# Fitting a minibinder to a GIY-YIG domain-containing protein

The surface that this minibinder covered on its target, a GIY-YIG domain-containing protein, consisted mainly of two helical stretches and the loops near them. Exposed leucine, tyrosine and phenylalanine side chains offered places to pack, while the arginines and lysines among them supplied positive charge.

Target sequence: MTDKQKRKAALADYRERKVEQGIFALRCRTDDGVWVGRAQDLSKVSNRLFFTLRQDAHPHPRLQAAWNTHGAGSITFEVLEVLDPEELGLGLEREMKGRHADWVERLGAIRI

Starting binder, 85 residues: SPEPTFEELFLEFKRNAEVLAEPFLRAADAAKTTEQLVRLVGEAVRAEGGDKLAERLEDFAEEEPDEYLDLIESLKVMFREHLAQ

The two are predicted to dock like this:
Amino acid sequence: MTDKQKRKAALADYRERKVEQGIFALRCRTDDGVWVGRAQDLSKVSNRLFFTLRQDAHPHPRLQAAWNTHGAGSITFEVLEVLDPEELGLGLEREMKGRHADWVERLGAIRI
Amino acid sequence: SPEPTFEELFLEFKRNAEVLAEPFLRAADAAKTTEQLVRLVGEAVRAEGGDKLAERLEDFAEEEPDEYLDLIESLKVMFREHLAQ
Repeated sequence: MTDKQKRKAALADYRERKVEQGIFALRCRTDDGVWVGRAQDLSKVSNRLFFTLRQDAHPHPRLQAAWNTHGAGSITFEVLEVLDPEELGLGLEREMKGRHADWVERLGAIRI
Repeated sequence: SPEPTFEELFLEFKRNAEVLAEPFLRAADAAKTTEQLVRLVGEAVRAEGGDKLAERLEDFAEEEPDEYLDLIESLKVMFREHLAQ
């Protein structure tokens, strides 16, 4: 199997996996900082956030600064809410945006 | 899996930061649309002899457009830090 064929097969398998989308928080245990975001793939966003933080290359500077100052073990990832596309249908993106804003306000968080 | 593609691309650009940082940032900063971004960054990478890297990045942009944009932003941070040292 060629490298291109292997990548195609892996991509097909990845696309068929169950994907959870919703609202997440990162929390700094040391200074009580909270960052709230939304994602169409909560598992993928978690991996990307921690990878970029480890590389000192995360685009949100206050989150990167918290990581650098307090250490990797101080930052935790938490799913706040999973949204069901089957239940929400065409309104999914609007609900995602609204739920994101509600969680930011409720937690006094930095929006990401 | 597709997730290692983001990490593999980031690390390959990082390994080549000495050569790629300035032309990458010029291309990324000049782009005004996502279409221009993909084209200009690909041209910049190819100009430095990175035809295979450019092709992989372009495939990623087509397959995972939101991940591509996040990768570009992380690469900009990394390259700016490289040049500041």

The binder's first helix lay across the target's Phe51. Its N-terminus and third helix faced the target helix bearing Arg7, Leu11 and Tyr14, and its fourth helix ran past the target's Lys44 and Arg48 to the loop around Ala57.

Every structure and binding outcome here was computed, not measured. Each variant was made from the running best and compared with it.

## The first helix and the Phe51 patch

Engineered into the starting binder, methionine in place of Phe10 and phenylalanine in place of Leu11 greatly loosened predicted binding. Phe10 had rested against the target's Phe51, Gln55 and Ala57, with the binder's Leu11 also touching Phe51. The variant could not be placed reliably on the target. Trading a flat ring for a flexible chain while enlarging its neighbour may have spoiled the fit, though the two effects could not be separated.

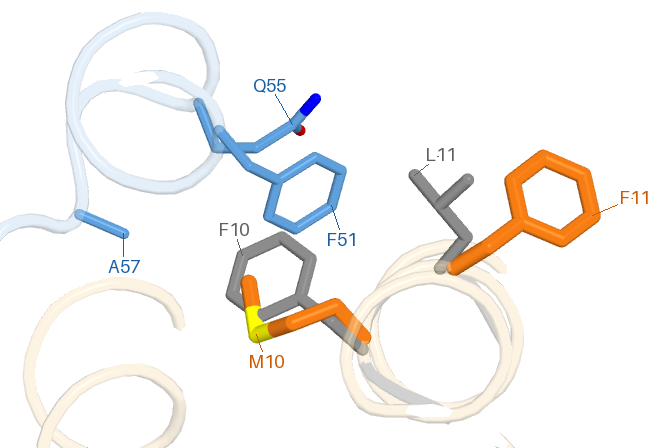
Methionine in place of Phe10 and phenylalanine in place of Leu11, overlaid on the earlier pose, with old side chains gray, new ones orange and the target's Phe51, Gln55 and Ala57 blue. The close-ups each come from a single predicted structure, whose polar contacts are dashed; a bond that most other predictions lack is treated as absent in the text.

The binder with arginine in place of Lys14 underperformed the running best in the predictions. Lys14, further along the first helix, had donated a hydrogen bond to the target's Gln55, and with arginine no dependable binding arrangement emerged. Both side chains are positive, so charge alone seemed insufficient. Arginine's broader tip may have suited the site less well.

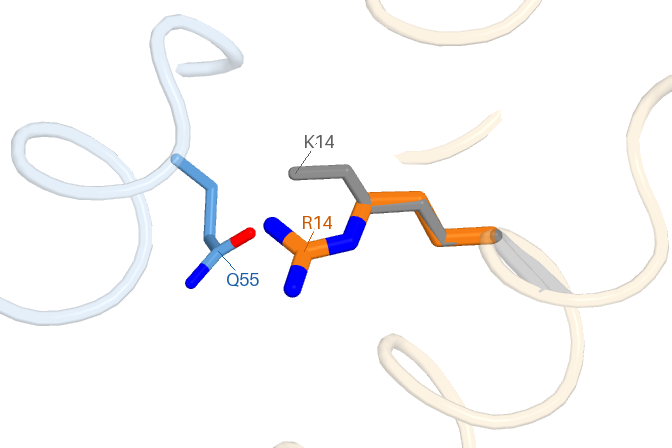
Arginine in place of Lys14, overlaid on the earlier pose beside the target's Gln55.

## Around the target's Leu11 and Phe51

With tyrosine in place of Glu63, predicted affinity rose sharply, and this variant became the running best. Both residues packed against the target's Leu11 from the third helix, but an aromatic ring probably made a better partner for leucine than a charged carboxylate did. Nearby, the binder's Glu64 gained packing and a hydrogen bond with the target's Tyr14, and the backbone of its Glu3 gained a hydrogen bond to the target's Arg7.

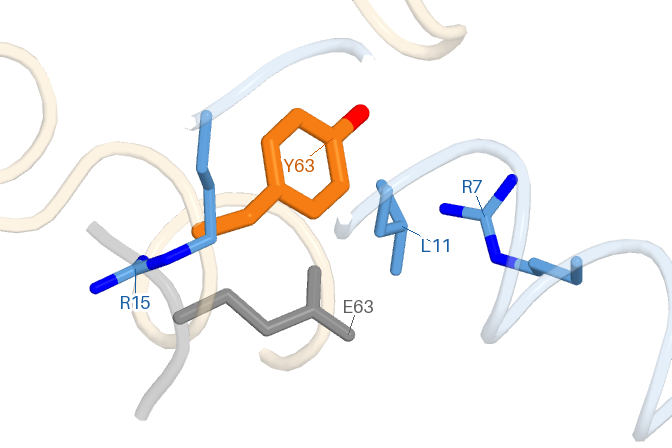
Tyrosine in place of Glu63, with the target's Arg7, Leu11 and Arg15.

Asparagine in place of Phe10, together with glutamate in place of Asp59, sent predicted binding far below the running best. Phe10 had packed into the target's Phe51 patch, and Asp59, on the third helix, had formed a salt bridge with the target's Arg7. The variant's position was too uncertain to read new contacts. A small polar amide is an unlikely substitute for a phenyl ring, although the longer acid may also have contributed.

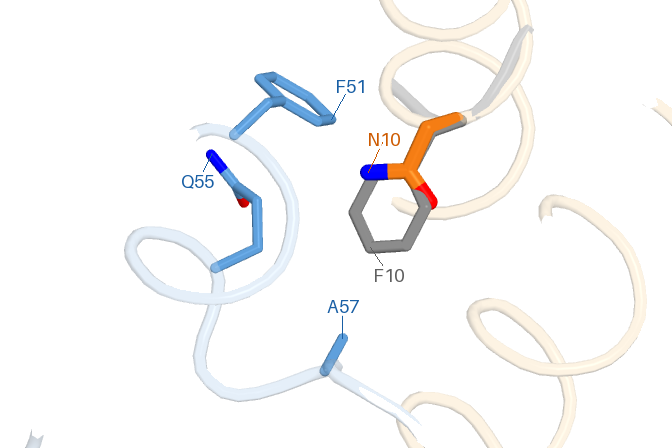
Asparagine in place of Phe10, overlaid on the earlier pose with the target's Phe51, Gln55 and Ala57.

## The N-terminus and the fourth helix

Introducing isoleucine in place of Pro2 loosened modelled binding. From the binder's N-terminal loop, proline had nestled against the target's Leu11 and Tyr14, whereas isoleucine found no consistent partner. The binder's Glu3 also lost its backbone hydrogen bond to the target's Arg7, although Glu64 gained a salt bridge to the target's Arg17. Proline restricts its own backbone, which may have kept the loop in position.

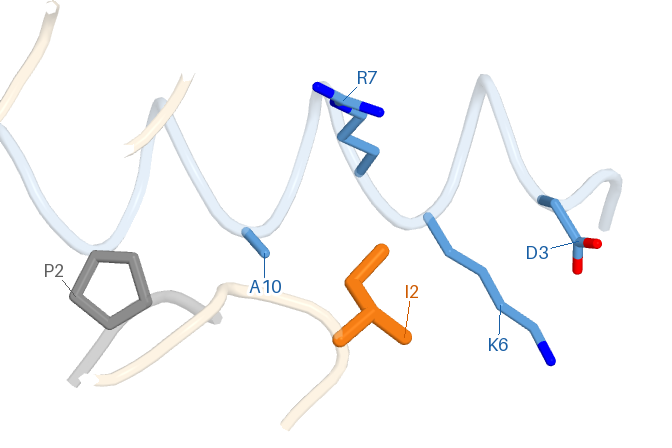
Isoleucine in place of Pro2, with the old binder overlaid on the new pose near the target's Asp3, Lys6, Arg7 and Ala10.

The binder with threonine in place of Ser74 was predicted to outbind the running best, and the mutation was carried forward alongside Tyr63. On the fourth helix, serine had hydrogen-bonded to the backbone of the target's Ala57. Threonine instead packed against Ala57 and Thr52, plausibly helped by its extra methyl group. Packing against the target's Arg48 also passed from the binder's Asp70 to its Glu67, so the benefit may have depended on the surrounding residues.

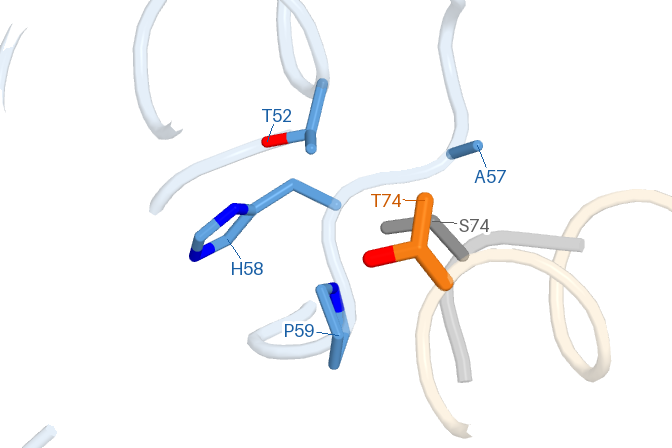
Threonine in place of Ser74, with the target's Thr52, Ala57, His58 and Pro59.

With glutamate in place of Asp59 and asparagine in place of Glu67, computed affinity fell steeply. Asp59 had paired with the target's Arg7, and Glu67 had formed salt bridges with the target's Lys44 and Arg48. No trustworthy complex emerged for the variant. A shorter, neutral asparagine cannot reproduce those charge pairs, which offered a likely explanation, but neither mutation was tested alone.

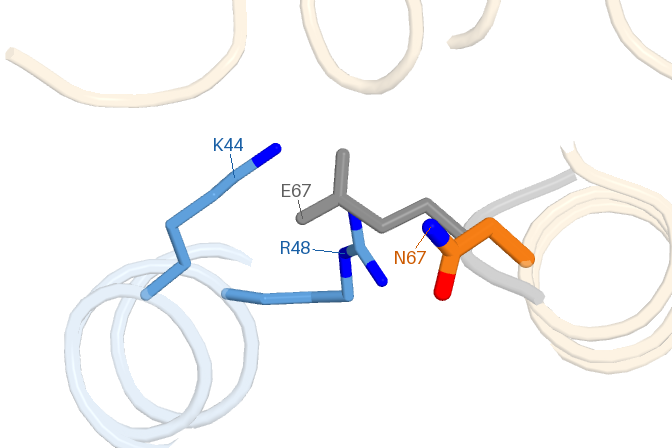
Asparagine in place of Glu67, with the target's Lys44 and Arg48.

## Polar contacts at Asp56, Gln55 and Gln40

Lysine in place of Glu81 left predicted binding about level with the running best. Glu81, late in the fourth helix, had made no lasting contact, while lysine reached the target's Asp56 through a salt bridge and a hydrogen bond to its backbone. Charge pairs at an interface's edge compete with water, which may be why these added so little. The mutation was not kept.

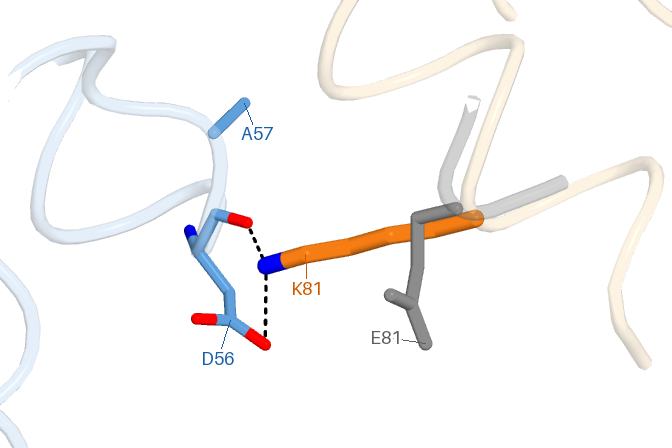
Lysine in place of Glu81, with the target's Asp56 and Ala57.

Built into the running best, methionine in place of Lys14 severely weakened predicted binding. Lysine had hydrogen-bonded to the target's Gln55, and the methionine variant could not be docked with any certainty. Methionine has a similar reach but no amino group. Taken with the arginine result, this suggested that the site preferred lysine's compact, hydrogen-donating tip.

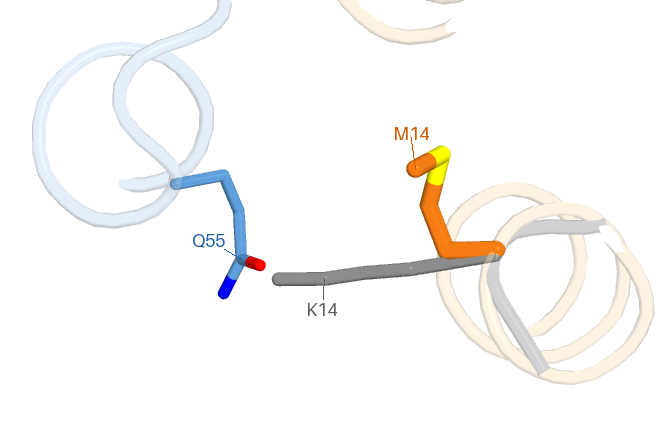
Methionine in place of Lys14, overlaid on the earlier pose beside the target's Gln55.

The binder with glutamate in place of Asp66 roughly matched the running best in predicted binding and did not replace it. Asp66, early in the fourth helix, had only grazed the target's Gln40. One methylene longer, glutamate packed against Ala39 and Gln40 and hydrogen-bonded to the Gln40 backbone. Elsewhere, the binder's Asp70 regained packing with the target's Arg48, while Pro2 lost its contact with the target's Leu11. Gains and losses may have balanced.

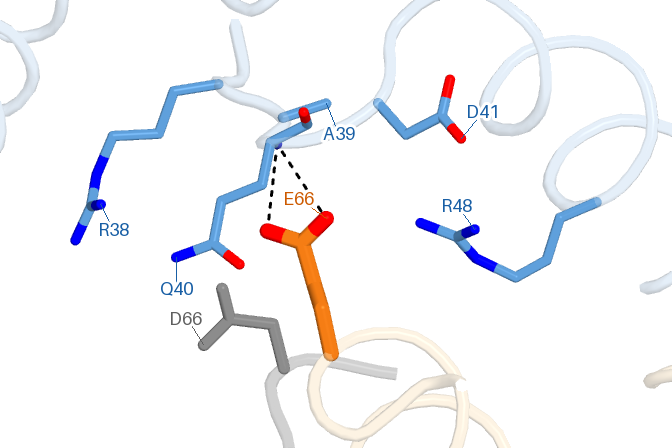
Glutamate in place of Asp66, with the target's Ala39, Gln40, Asp41 and Arg48.

## The Leu11 to Arg15 face and the Ala57 region

Predicted affinity after placing threonine at Glu7 and tryptophan at Glu62 dropped far below that of the running best. On the first helix, Glu7 had leaned on the target's Phe51, while on the third, Glu62 had just brushed the target's Arg15. The variant had no well-defined placement. Threonine's shorter reach, tryptophan's bulk or the loss of negative charge against a basic surface could each have mattered.

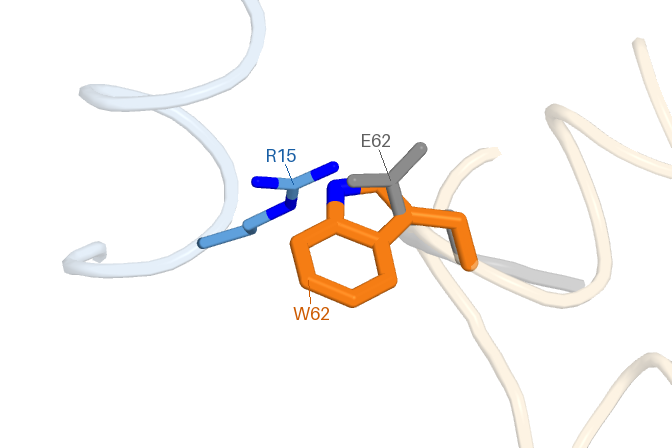
Tryptophan in place of Glu62, overlaid on the earlier pose beside the target's Arg15.

Aspartate in place of Glu62, with tryptophan in place of Met78, took modelled binding sharply down. Both original residues had made only glancing contact. Asp62 formed a salt bridge and a backbone hydrogen bond with the target's Arg15, and Trp78, on the fourth helix, packed against the target's Ala57 and hydrogen-bonded to the Gln55 backbone. The binder's His82 also reached the target's Asp56, and its Val77 replaced Glu73 against the target's Pro59. These richer contacts did not explain the result.

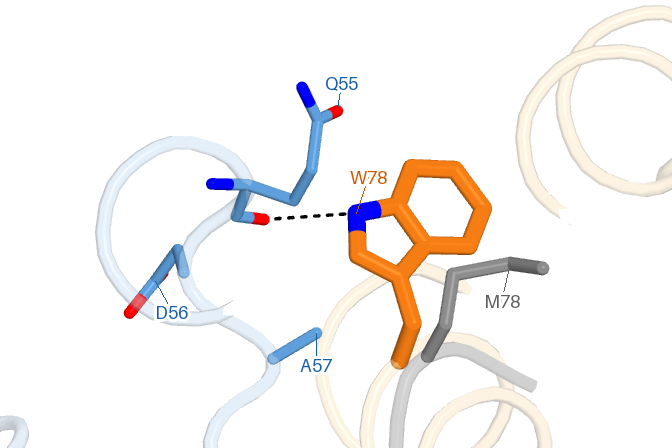
Tryptophan in place of Met78, with the target's Gln55, Asp56 and Ala57.

Putting histidine in place of Tyr63 greatly loosened predicted binding. In the running best, tyrosine lay against the target's Leu11, Tyr14 and Arg15, but histidine held no stable contact. The binder's Pro2 also lost its packing, and Glu3 its backbone hydrogen bond to the target's Arg7. The smaller, more polar ring apparently could neither cover this patch nor support the N-terminal loop.

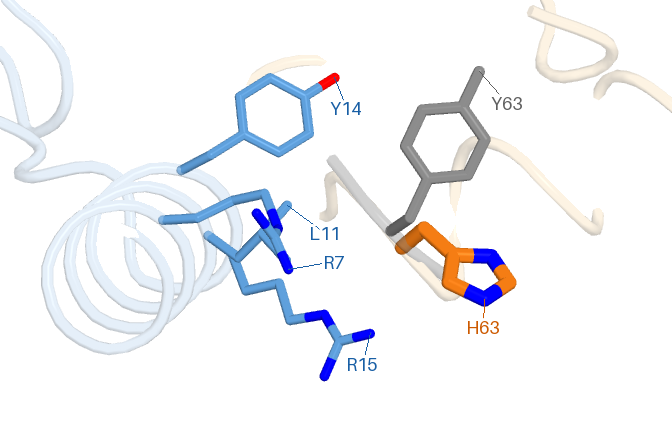
Histidine in place of Tyr63, with the target's Arg7, Leu11, Tyr14 and Arg15.

The binder with methionine in place of Pro2 fell far short of the running best in computed binding. Proline's packing against the target's Leu11 and Tyr14 disappeared, and methionine made no persistent contact of its own. The hydrogen bond from Glu3 to the target's Arg7 went too, as did the salt bridge from Glu67 to the target's Lys44. As with isoleucine, hydrophobicity seemed no substitute for proline's shape and rigidity.

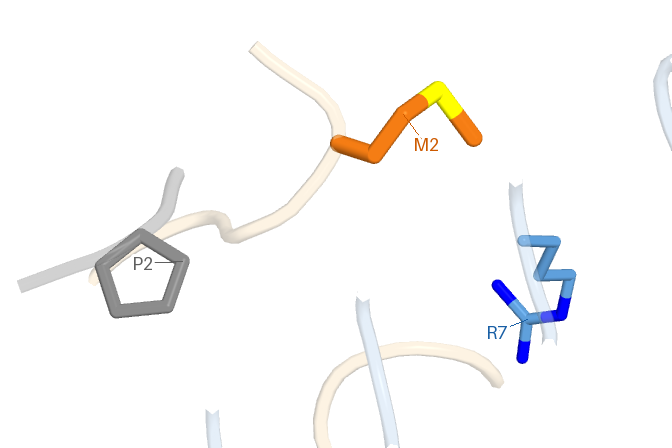
Methionine in place of Pro2, with the old binder overlaid on the new pose near the target's Arg7.

## Along the fourth helix

With glutamate in place of Asp66 and histidine in place of Asp70, predicted affinity increased, and both mutations joined the running best. Glu66 again reached the target's Ala39 and Gln40. His70 exchanged aspartate's salt bridge with the target's Arg48 for a hydrogen bond and packing. Meanwhile, the binder's Val77 picked up the target's Pro59, and Glu67 traded its salt bridge with the target's Lys44 for packing. Because Glu66 alone had made little difference, the gain pointed to His70, by itself or in combination with Glu66.

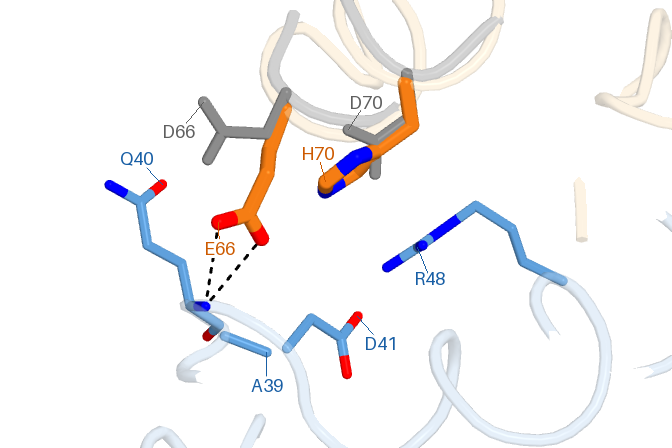
Glutamate in place of Asp66 and histidine in place of Asp70, with the target's Ala39, Gln40, Asp41 and Arg48.

Phenylalanine in place of His70 brought predicted binding down relative to the new running best. Its ring still lay against the target's Arg48 but offered no hydrogen bond, and the binder's Val77 lost touch with the target's Pro59. Histidine's advantage probably came from supplying both a flat surface and a nitrogen able to accept a hydrogen bond from arginine.

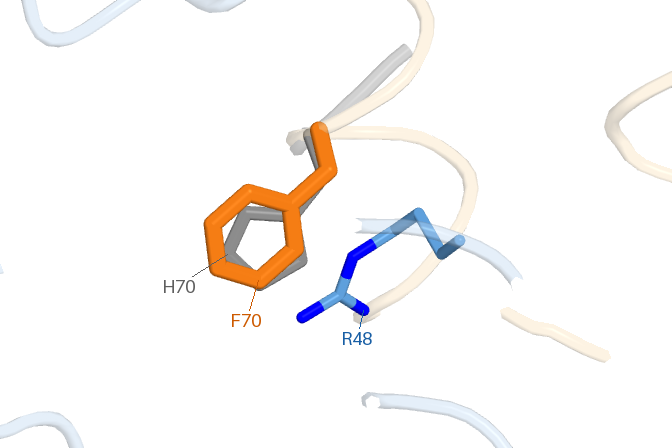
Phenylalanine in place of His70, with the target's Arg48.

Engineered into the running best, serine in place of Thr74 largely preserved predicted binding. Serine recovered the hydrogen bond to the backbone of the target's Ala57 and gave up threonine's packing against Thr52 and Ala57, while the binder's Val77 lost contact with the target's Pro59. Threonine stayed, but its earlier advantage appeared to depend on context, since the two were about equal with Glu66 and His70 present.

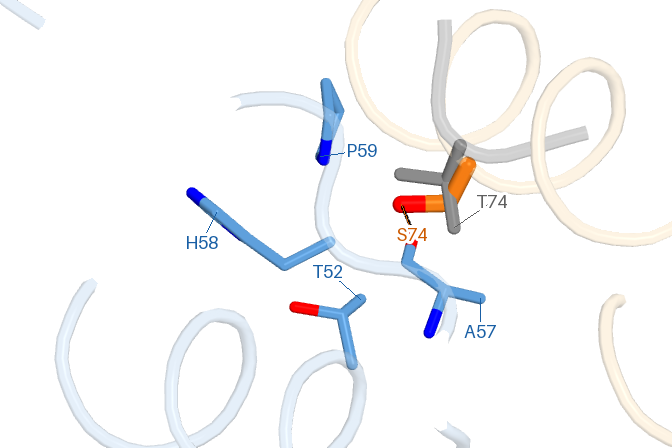
Serine in place of Thr74, with the target's Thr52, Ala57, His58 and Pro59.

## The whole interface

The best design overall carried Tyr63, Glu66, His70 and Thr74. It ranked far above the starting binder in predicted binding, and its interface was modelled with confidence.

Best design: SPEPTFEELFLEFKRNAEVLAEPFLRAADAAKTTEQLVRLVGEAVRAEGGDKLAERLEDFAEYEPEEYLHLIETLKVMFREHLAQ

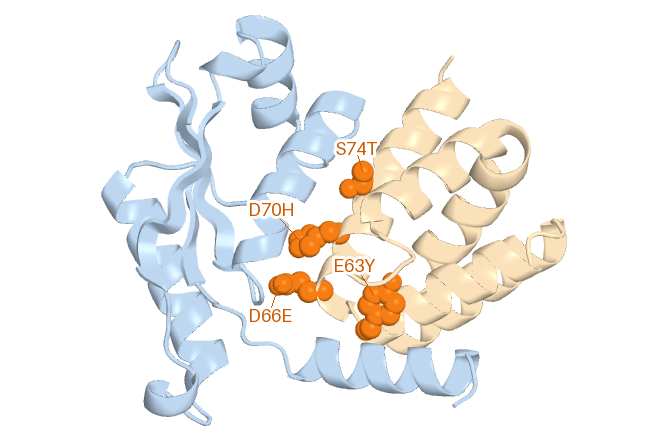
The whole final complex, with the target pale blue, the binder pale orange and the side chains that differ from the start shown as orange spheres.

Against the target's Leu11 and Tyr14, the predictions favored a binder with tyrosine's large ring at position 63 and a rigid proline at 2. Around the target's Phe51 and Gln55, they favored keeping the hydrophobic group of Phe6, Phe10 and Leu11, with lysine as the hydrogen-bond donor at 14. The target's Lys44 and Arg48 were best met by an acid at binder position 67 and a hydrogen-bonding ring at 70, while its Ala57 loop accepted a small hydroxyl-bearing residue at 74. Support for binder positions 10, 11 and 67 came only from paired mutations, and for Phe6 only from its contacts.

The predictions disfavored isoleucine or methionine at binder position 2, arginine or methionine at 14, glutamate or histidine at 63 and phenylalanine at 70, along with the paired mutations that put tryptophan at 62 or 78. Extra contacts at the edges, from Lys81 or from Glu66 alone, brought no clear predicted gain. What the predictions favored most was a close fit to the target's exposed hydrophobic side chains, with suitably shaped polar partners around them.